Designing an antibody Fv against bacterial dihydrofolate reductase

Target, bacterial dihydrofolate reductase (residues unprefixed): MKISLVVAMADNRVIGKDNKMPWHLPDELQYFKKITLGKPIVMGRRTFESIGRPLPGRKNIVLSRRTDRSENQDSQVVWVSGVQQAIAAAGPVEELMIIGGGKIYEKFLPLADRLYVTKIELNVEGDTYFPDYHQVADWQEIERQNFAADERNSHNFSTLIFDRVS

Starting Fv (heavy chain H: and light chain L:, each numbered sequentially): VH: QVQLQQSGDDLVKPGASVKLSCKASGYTFTDSWMDWIKQRPGQGLEWIGRIVSYDRDTYYNEIFKGKATLTVDISSSTAYIQLSSLSSEDSAVYFCARYNVESLNDVYWGQGTSVTVSS VL: DIQMTQSPASLSASVGETVTITCRTSGDVLEVLAWYQQKQGKSPQLLVYNADNLADGVPSRFSGSGSVTQYTLKISSLQPEDFGNYYCQHLLGSPFTFGGGTKVEIK

The predicted pose of the binder on its target:
């Protein structure tokens, strides 16, 4: 099973401020859907609250320390308390997609085989950052696509895929 | 059987504050989120905000920041909205709505509370 | 913030007709979109969730469709109890905005 992180970040690795992304990029959201659809996704509790509902067409796995949640057999969400439980909840799949936030990225980055990185041409203040992934492992860029700002996308951005080499 | 019982209608003066309640039953209050929605007479629905009952995290529509404050009392399974500095634009029906965080087909609405701001 | 443009604002139709209501979003909402019916003086009622799933107890003459930025609610063989107001709402990321509404009136 491949463990992959999916992140959109500014030049200074900012991924959020006050539970919001400081940019509006509809084409990046289409890319996110393309790479995650049909795959299990893992997120932290605050990221799930920010999204507001389980994402359709994907197995939603949410990390939370809470232990007193009632069982619900009709649940669209698998609640887990740790990294190993999240991996087990994914089941027999080829790829597990880690979608954030910052603390969840920190927990999974040491185990990651692939990074799906969107880099946005913006230097902005934030309170949530993606880890310095170059300090954790060696990464090889295997794909890049560039997008220019337009009426619907507020900034230039690039989508990159990195594979772990060590 | 999920039920959301909202507080009675209110007539208030401009500049005052009002606190509306939404008492929940028929589900585990801390397993869900509560939304508040405004509807002015003859107008559409306007999302105000959401409170997560367990941890009390709040999410607001920007236009209601400073106007609305969402709280909960877990021991009584009751959600509240406080509206401050009332003006005629705040005259509306206010709904609470419970969204099941784990089921996509499960949303329940309270009966609504009418707030009238009179000059 | 995602803007929701609902059309038409109103329509008149006879019982037995098929009507279509559309909701355009200013950005992709990943099919996380709901449709509601609201009768005069009543609370909204869920009709469709995730764009094309019918809520429990909703008659099969209602159907939803769409993807990305364009979504449709279809009412086949309109019945007297279907007259009222209809709203779309996206549920992907705060704020969870509603469309402006569509009033369906009897001709």

All structures and binding effects here come from computation, not experiment.

1. Q: H:Tyr54 in CDR-H2 packs against the target's Arg66, and L:Leu91 in CDR-L3 against Arg53. What does H:Y54F/L:L91I do? A: It brings a large predicted loss, with no reliable binding pose. Removing a hydroxyl and moving a branch point look conservative, but at least one position may be sensitive to such details. The pair cannot tell us which.

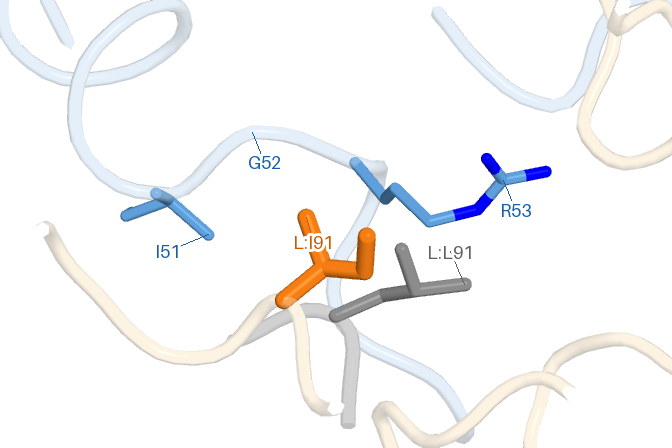
L:L91I beside target Ile51, Gly52 and Arg53, with the old side chain gray, the new one orange and target residues blue. Only one of the repeated predictions is pictured each time, with dashes for its possible hydrogen bonds; a bond that most other predictions lack is treated as absent in the text.

2. Q: H:Arg50 hydrogen-bonds to the backbone of Gly52, L:Asn50 rests on Pro56, and L:Gly93 makes a backbone-to-backbone hydrogen bond with Ile51. How does H:R50N/L:N50Y/L:G93L fare? A: It is predicted to impair binding severely, and the complex cannot be placed with confidence. Asparagine may be too short to reach Gly52, or leucine may crowd the close backbone approach that glycine allows.

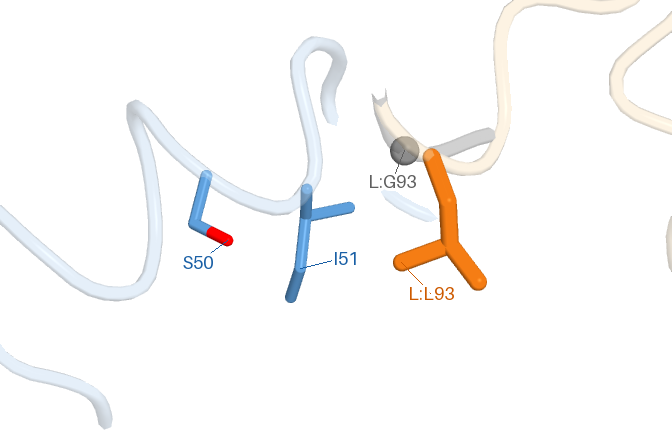
L:G93L overlaid on the baseline pose, near target Ser50 and Ile51.

3. Q: H:Glu102 in CDR-H3 forms a salt bridge with Arg69, hydrogen-bonds to Ser75 and Trp79, and pairs its backbone with Gln76. What follows from H:E102N? A: Predicted binding is essentially unchanged, so the baseline stays. Asparagine gives up the salt bridge but keeps the other contacts, suggesting that a neutral polar group is enough here.

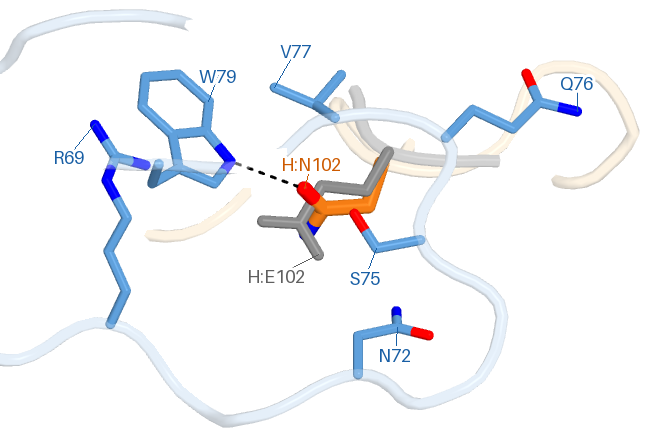
H:E102N among target Arg69, Ser75, Gln76 and Trp79.

4. Q: H:Asp55 in CDR-H2 forms a salt bridge with Arg45 but also lies near the like-charged Glu49. What is the net effect of H:D55G? A: A large predicted loss, leaving no dependable pose. The attraction to Arg45 probably outweighs any repulsion from Glu49, though glycine could also loosen the loop.

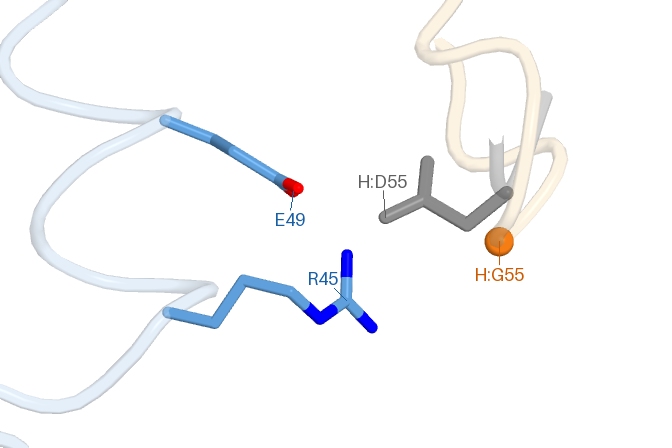
H:D55G near target Arg45 and Glu49.

5. Q: L:Leu91 lies against Arg53. What happens with L:L91E? A: The mutation is predicted to improve binding and enters the baseline. Glutamate still packs on Arg53 and adds a salt bridge, while the backbone hydrogen bond from H:Ser103 to that arginine disappears. Glutamate likely suits the site because it complements both the arginine's hydrocarbon stem and its charged tip.

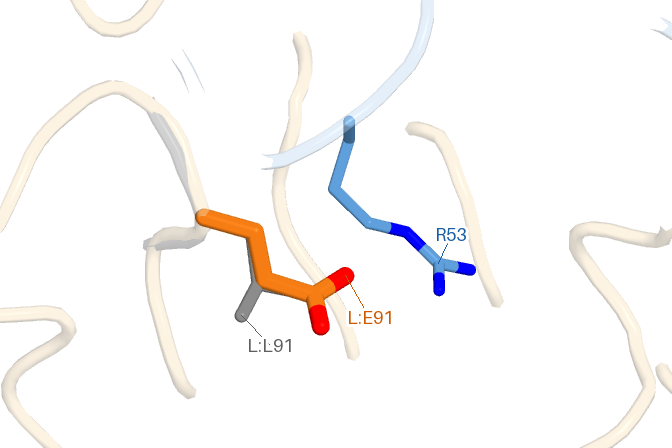
L:L91E beside target Arg53.

6. Q: H:Asp57 in CDR-H2 forms salt bridges with Arg45 and Arg46, again close to Glu49. How does H:D57G compare with the baseline? A: The predicted loss is large. Glycine only grazes Arg46, and although H:Tyr59 picks up Asn19, both H:Thr28 and H:Asp31 lose their hydrogen bonds to Ser70. The acid seems to anchor the loop to the arginine pair, and removing it may shift the heavy chain.

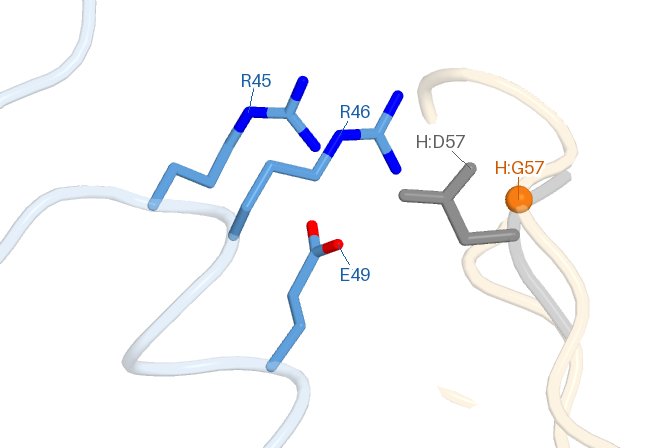
H:D57G near target Arg45, Arg46 and Glu49.

7. Q: H:Tyr59 in CDR-H2 packs on Glu49 and hydrogen-bonds to it, while L:Asp28 in CDR-L1 hydrogen-bonds to Gln30. What comes of H:Y59K/L:D28N? A: This pair is predicted to impair binding sharply. L:Asn28 keeps Gln30 and adds contacts with Pro26 and Leu29, but H:Lys59 forms no salt bridge with Glu49 and merely brushes Ser50. The H:Asp57 bridge to Arg45 also goes. Losing the tyrosine is the likelier cause, although neither mutation is tested alone.

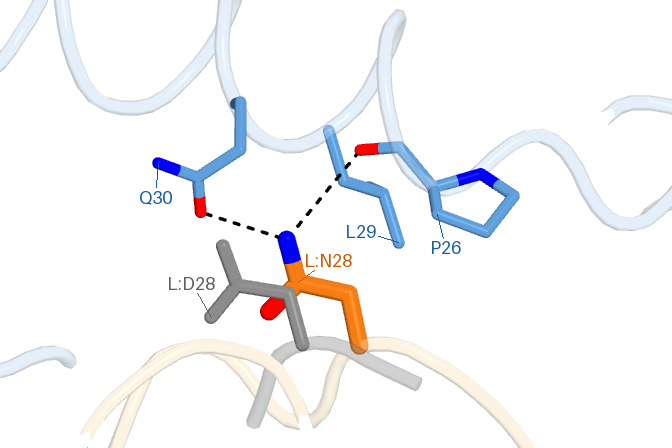
L:D28N beside target Pro26, Leu29 and Gln30.

8. Q: H:Asp57 sits between attractive Arg45 and Arg46 and repulsive Glu49, and L:Phe96 in CDR-L3 covers Gly52. What about H:D57R/L:F96S? A: The result is a large predicted loss. H:Arg57 does bridge to Glu49, but it brings positive charge against Arg46, and H:Tyr59 loses its hydrogen bond to Glu49. L:Ser96 makes no lasting target contact. The reversed charge and the missing ring could both contribute.

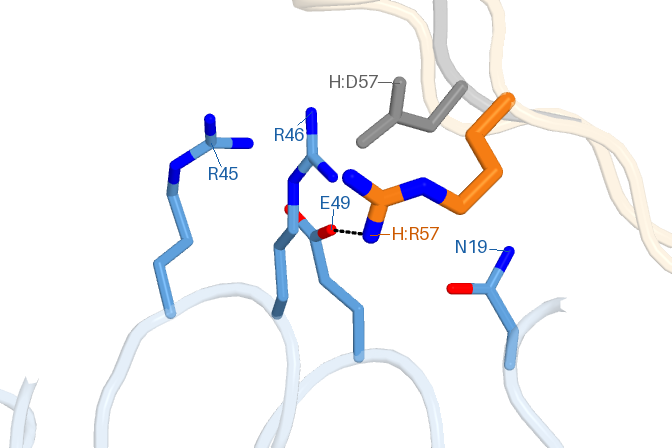
H:D57R among target Asn19, Arg45, Arg46 and Glu49.

9. Q: In CDR-L3, L:Leu92 makes only glancing contact with Ile51 and Leu55, and L:Phe96 packs on Gly52. Where does L:L92K/L:F96L lead? A: To a large predicted loss, with no trustworthy pose. Lysine may be poorly suited to those nonpolar neighbors, and leucine lacks a flat face to lay over glycine. Both replacements of L:Phe96 accompany losses, but each comes with another mutation.

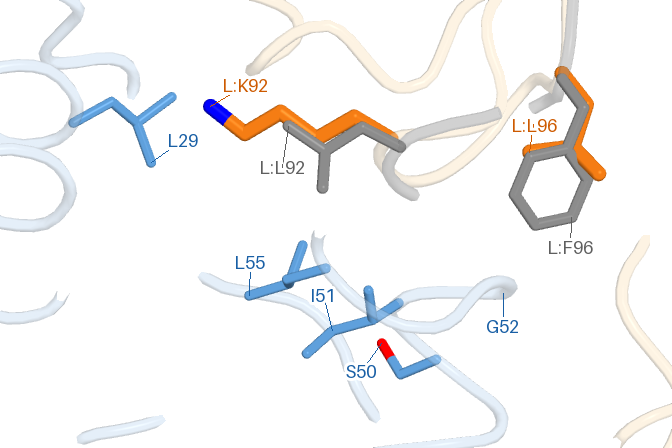
L:L92K/L:F96L overlaid on the baseline pose, near target Ile51, Gly52 and Leu55.

10. Q: H:Val101 in CDR-H3 packs against Phe48. What does H:V101L change? A: Predicted binding stays about level, and the baseline keeps valine. Leucine also packs on Phe48, while neighboring H:Glu102 loses hydrogen bonds to Ser75 and Gln76. The site appears to accept either aliphatic side chain without rewarding the extra carbon.

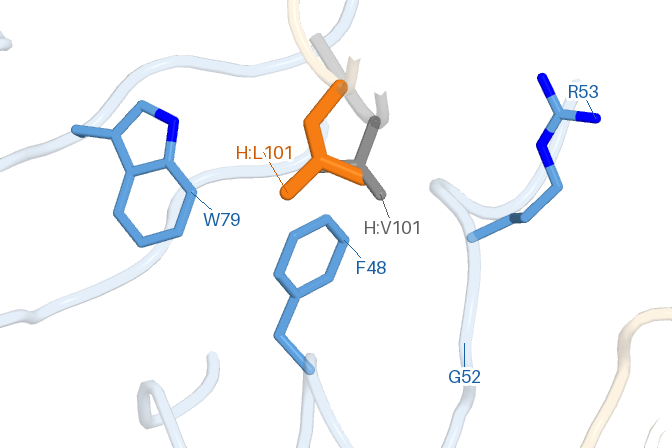
H:V101L near target Phe48, Gly52, Arg53 and Trp79.

11. Q: H:Glu102 contacts Arg69, Ser75, Gln76 and Trp79, while H:Leu104 packs on Arg53, Pro54 and Gln76 and bonds to Arg53 through its backbone. What is the effect of H:E102N/H:L104N? A: A predicted gain, and both mutations join the baseline. H:Asn102 retains just the hydrogen bond to Trp79, H:Asn104 packs on Pro54, and H:Val101 leaves Phe48. These sparser contacts do not explain the gain. H:E102N made little difference on an earlier baseline, which points tentatively to H:L104N or the combination.

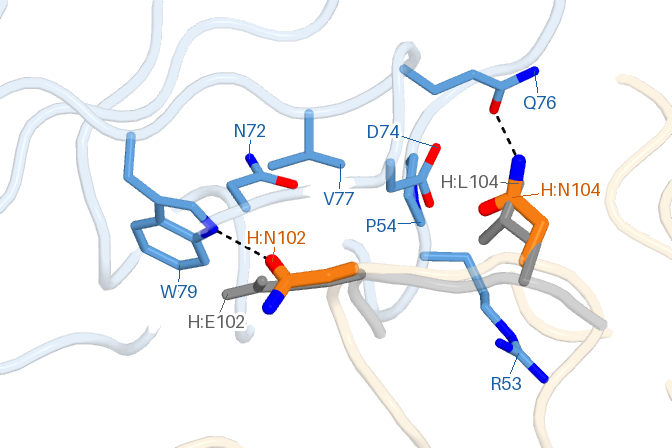
H:E102N/H:L104N near target Arg53, Pro54, Gln76 and Trp79.

12. Q: H:Asp31 in CDR-H1 forms a salt bridge with Arg66 and hydrogen-bonds to Ser70, and L:Glu91 pairs with Arg53. How does H:D31Y/L:E91R turn out? A: It is predicted to impair binding greatly, and no convincing pose emerges. Two acids that face arginines vanish together, and the new L:Arg91 would probably repel Arg53. Their separate costs are unknown.

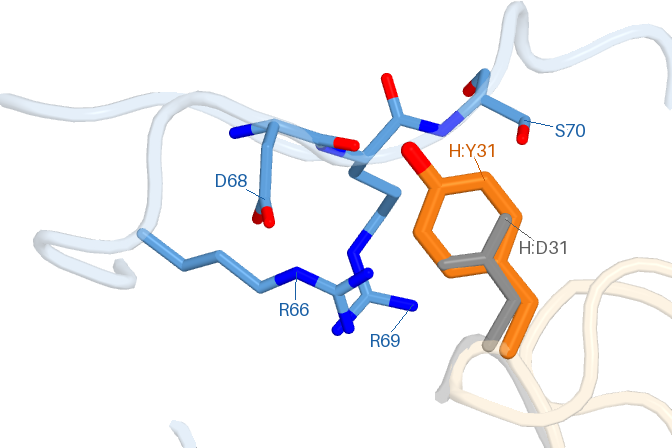
H:D31Y overlaid on the baseline pose, near target Arg66, Asp68, Arg69 and Ser70.

13. Q: H:Ser103 lightly touches Arg53 and Asp74, L:Val32 in CDR-L1 packs on Arg53 and Pro56, and L:Ser94 in CDR-L3 skims Ser50. What does H:S103T/L:V32L/L:S94F do? A: The trio is predicted to improve binding and is carried into the baseline. H:Thr103 makes a backbone hydrogen bond to Arg53, L:Leu32 keeps valine's partners, and L:Phe94 packs on Ser50 and Gly52. H:Trp33 trades Glu49 for Arg53, which L:Phe96 now reaches too. A snugger enclosure of Gly52 and Arg53 is a plausible reason, with no single mutation shown to be responsible.

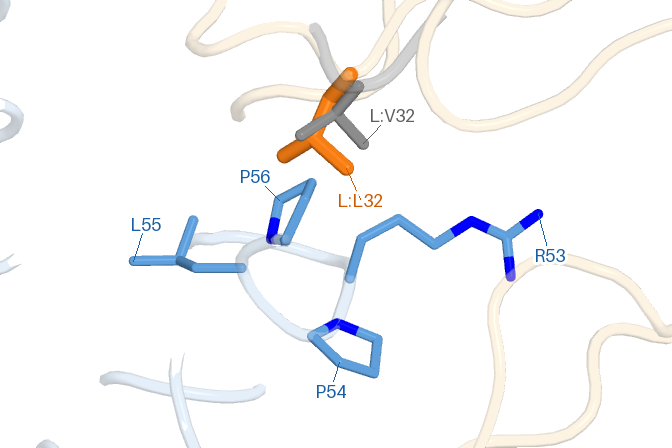
L:V32L beside target Arg53, Pro54, Leu55 and Pro56.

14. Q: L:Asp28 now sits at the fringe of Pro26, Leu29 and Gln30, and L:Leu32 packs on Arg53 and Pro56. What results from L:D28F/L:L32F? A: There is a predicted loss. L:Phe28 packs on Pro26 and Gln30, L:Phe32 adds Leu55, and H:Asn104 gains hydrogen bonds to Arg53 and Gln76. However, L:Leu30 loses the target's Phe32, and L:Gly93 loses its backbone bond to Ile51. The bulky rings may push the light chain away from more valuable contacts.

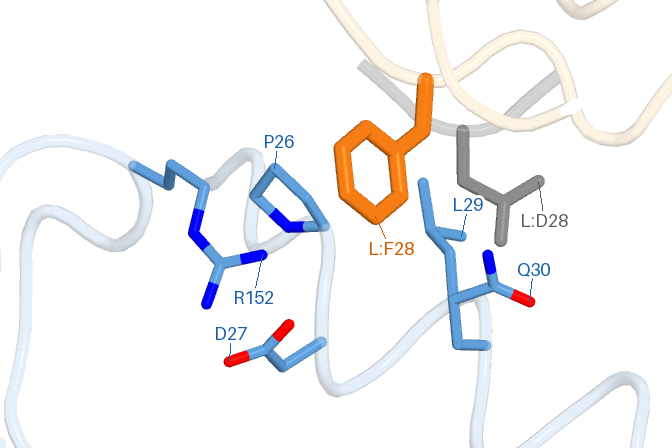
L:D28F near target Pro26, Leu29, Gln30 and Arg152.

15. Q: H:Asp57 forms a salt bridge with Arg45 close to Glu49, and L:Asn50 in CDR-L2 rests on Pro56. How does H:D57I/L:N50Y compare? A: It is predicted to impair binding, so the baseline stands. L:Tyr50 keeps Pro56 and adds hydrogen bonds to Gln76 and the Pro54 backbone, while H:Ile57 packs on Arg46 with no salt bridge. The missing acid is the likelier cause, in line with the glycine and arginine variants, though the tyrosine's own effect remains unresolved.

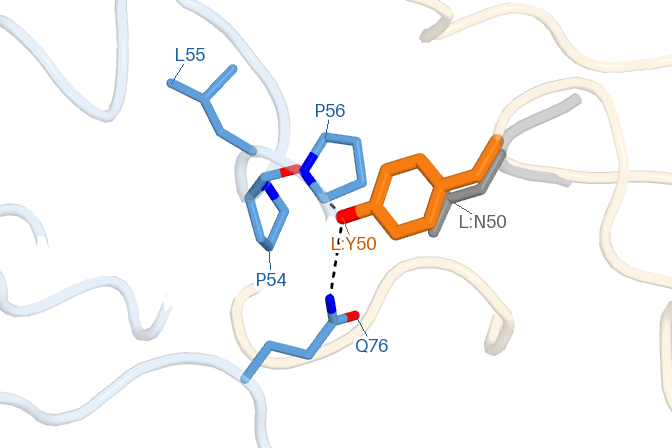
L:N50Y beside target Pro54, Leu55, Pro56 and Gln76.

The best design overall comes from trial 13 and carries H:E102N/H:S103T/H:L104N/L:V32L/L:L91E/L:S94F. It shows a large predicted gain over the start, with a confidently modelled interface.

Final Fv: VH: QVQLQQSGDDLVKPGASVKLSCKASGYTFTDSWMDWIKQRPGQGLEWIGRIVSYDRDTYYNEIFKGKATLTVDISSSTAYIQLSSLSSEDSAVYFCARYNVNTNNDVYWGQGTSVTVSS VL: DIQMTQSPASLSASVGETVTITCRTSGDVLELLAWYQQKQGKSPQLLVYNADNLADGVPSRFSGSGSVTQYTLKISSLQPEDFGNYYCQHELGFPFTFGGGTKVEIK

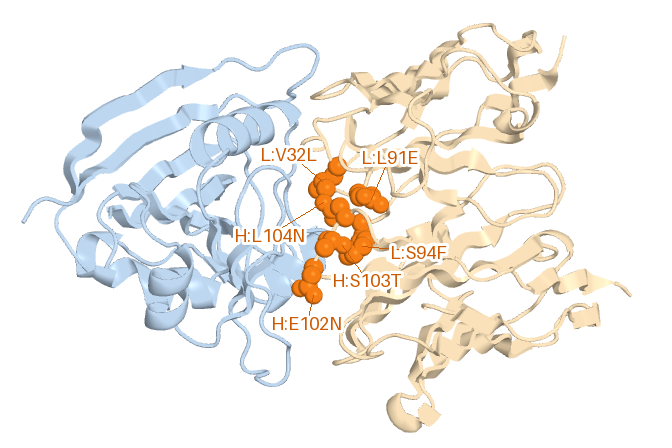
The final complex, with the target pale blue, the binder pale orange and side chains that differ from the start as orange spheres.

What does this target want from a binder? The predictions favor close packing around its Ser50 to Pro56 stretch, centered on Arg53. An acid at L:Glu91 pairs with that arginine, while aromatic H:Trp33, H:Tyr99, L:Phe94 and L:Phe96 and aliphatic L:Leu32 surround the stretch. Hydrogen bonds from H:Arg50 and L:Gly93 hold its backbone.

They also favor acids opposite the other arginines at this site, most clearly H:Asp55 and H:Asp57 facing Arg45, despite nearby Glu49. H:Asp31 at Arg66 and H:Tyr59 at Glu49 look worth keeping, though that evidence comes from paired mutations. Arg69 is an exception, since neutral asparagines serve well at H:102 and H:104. On the light-chain flank, L:Leu30 provides nonpolar packing and L:Glu31 pairs with Lys33.

The predictions argue against stripping the CDR-H2 acids and, less directly, against placing positive charge opposite arginines, replacing L:Phe96 or L:Gly93, or crowding CDR-L1 with rings. New contacts can accompany a predicted loss when existing anchors give way.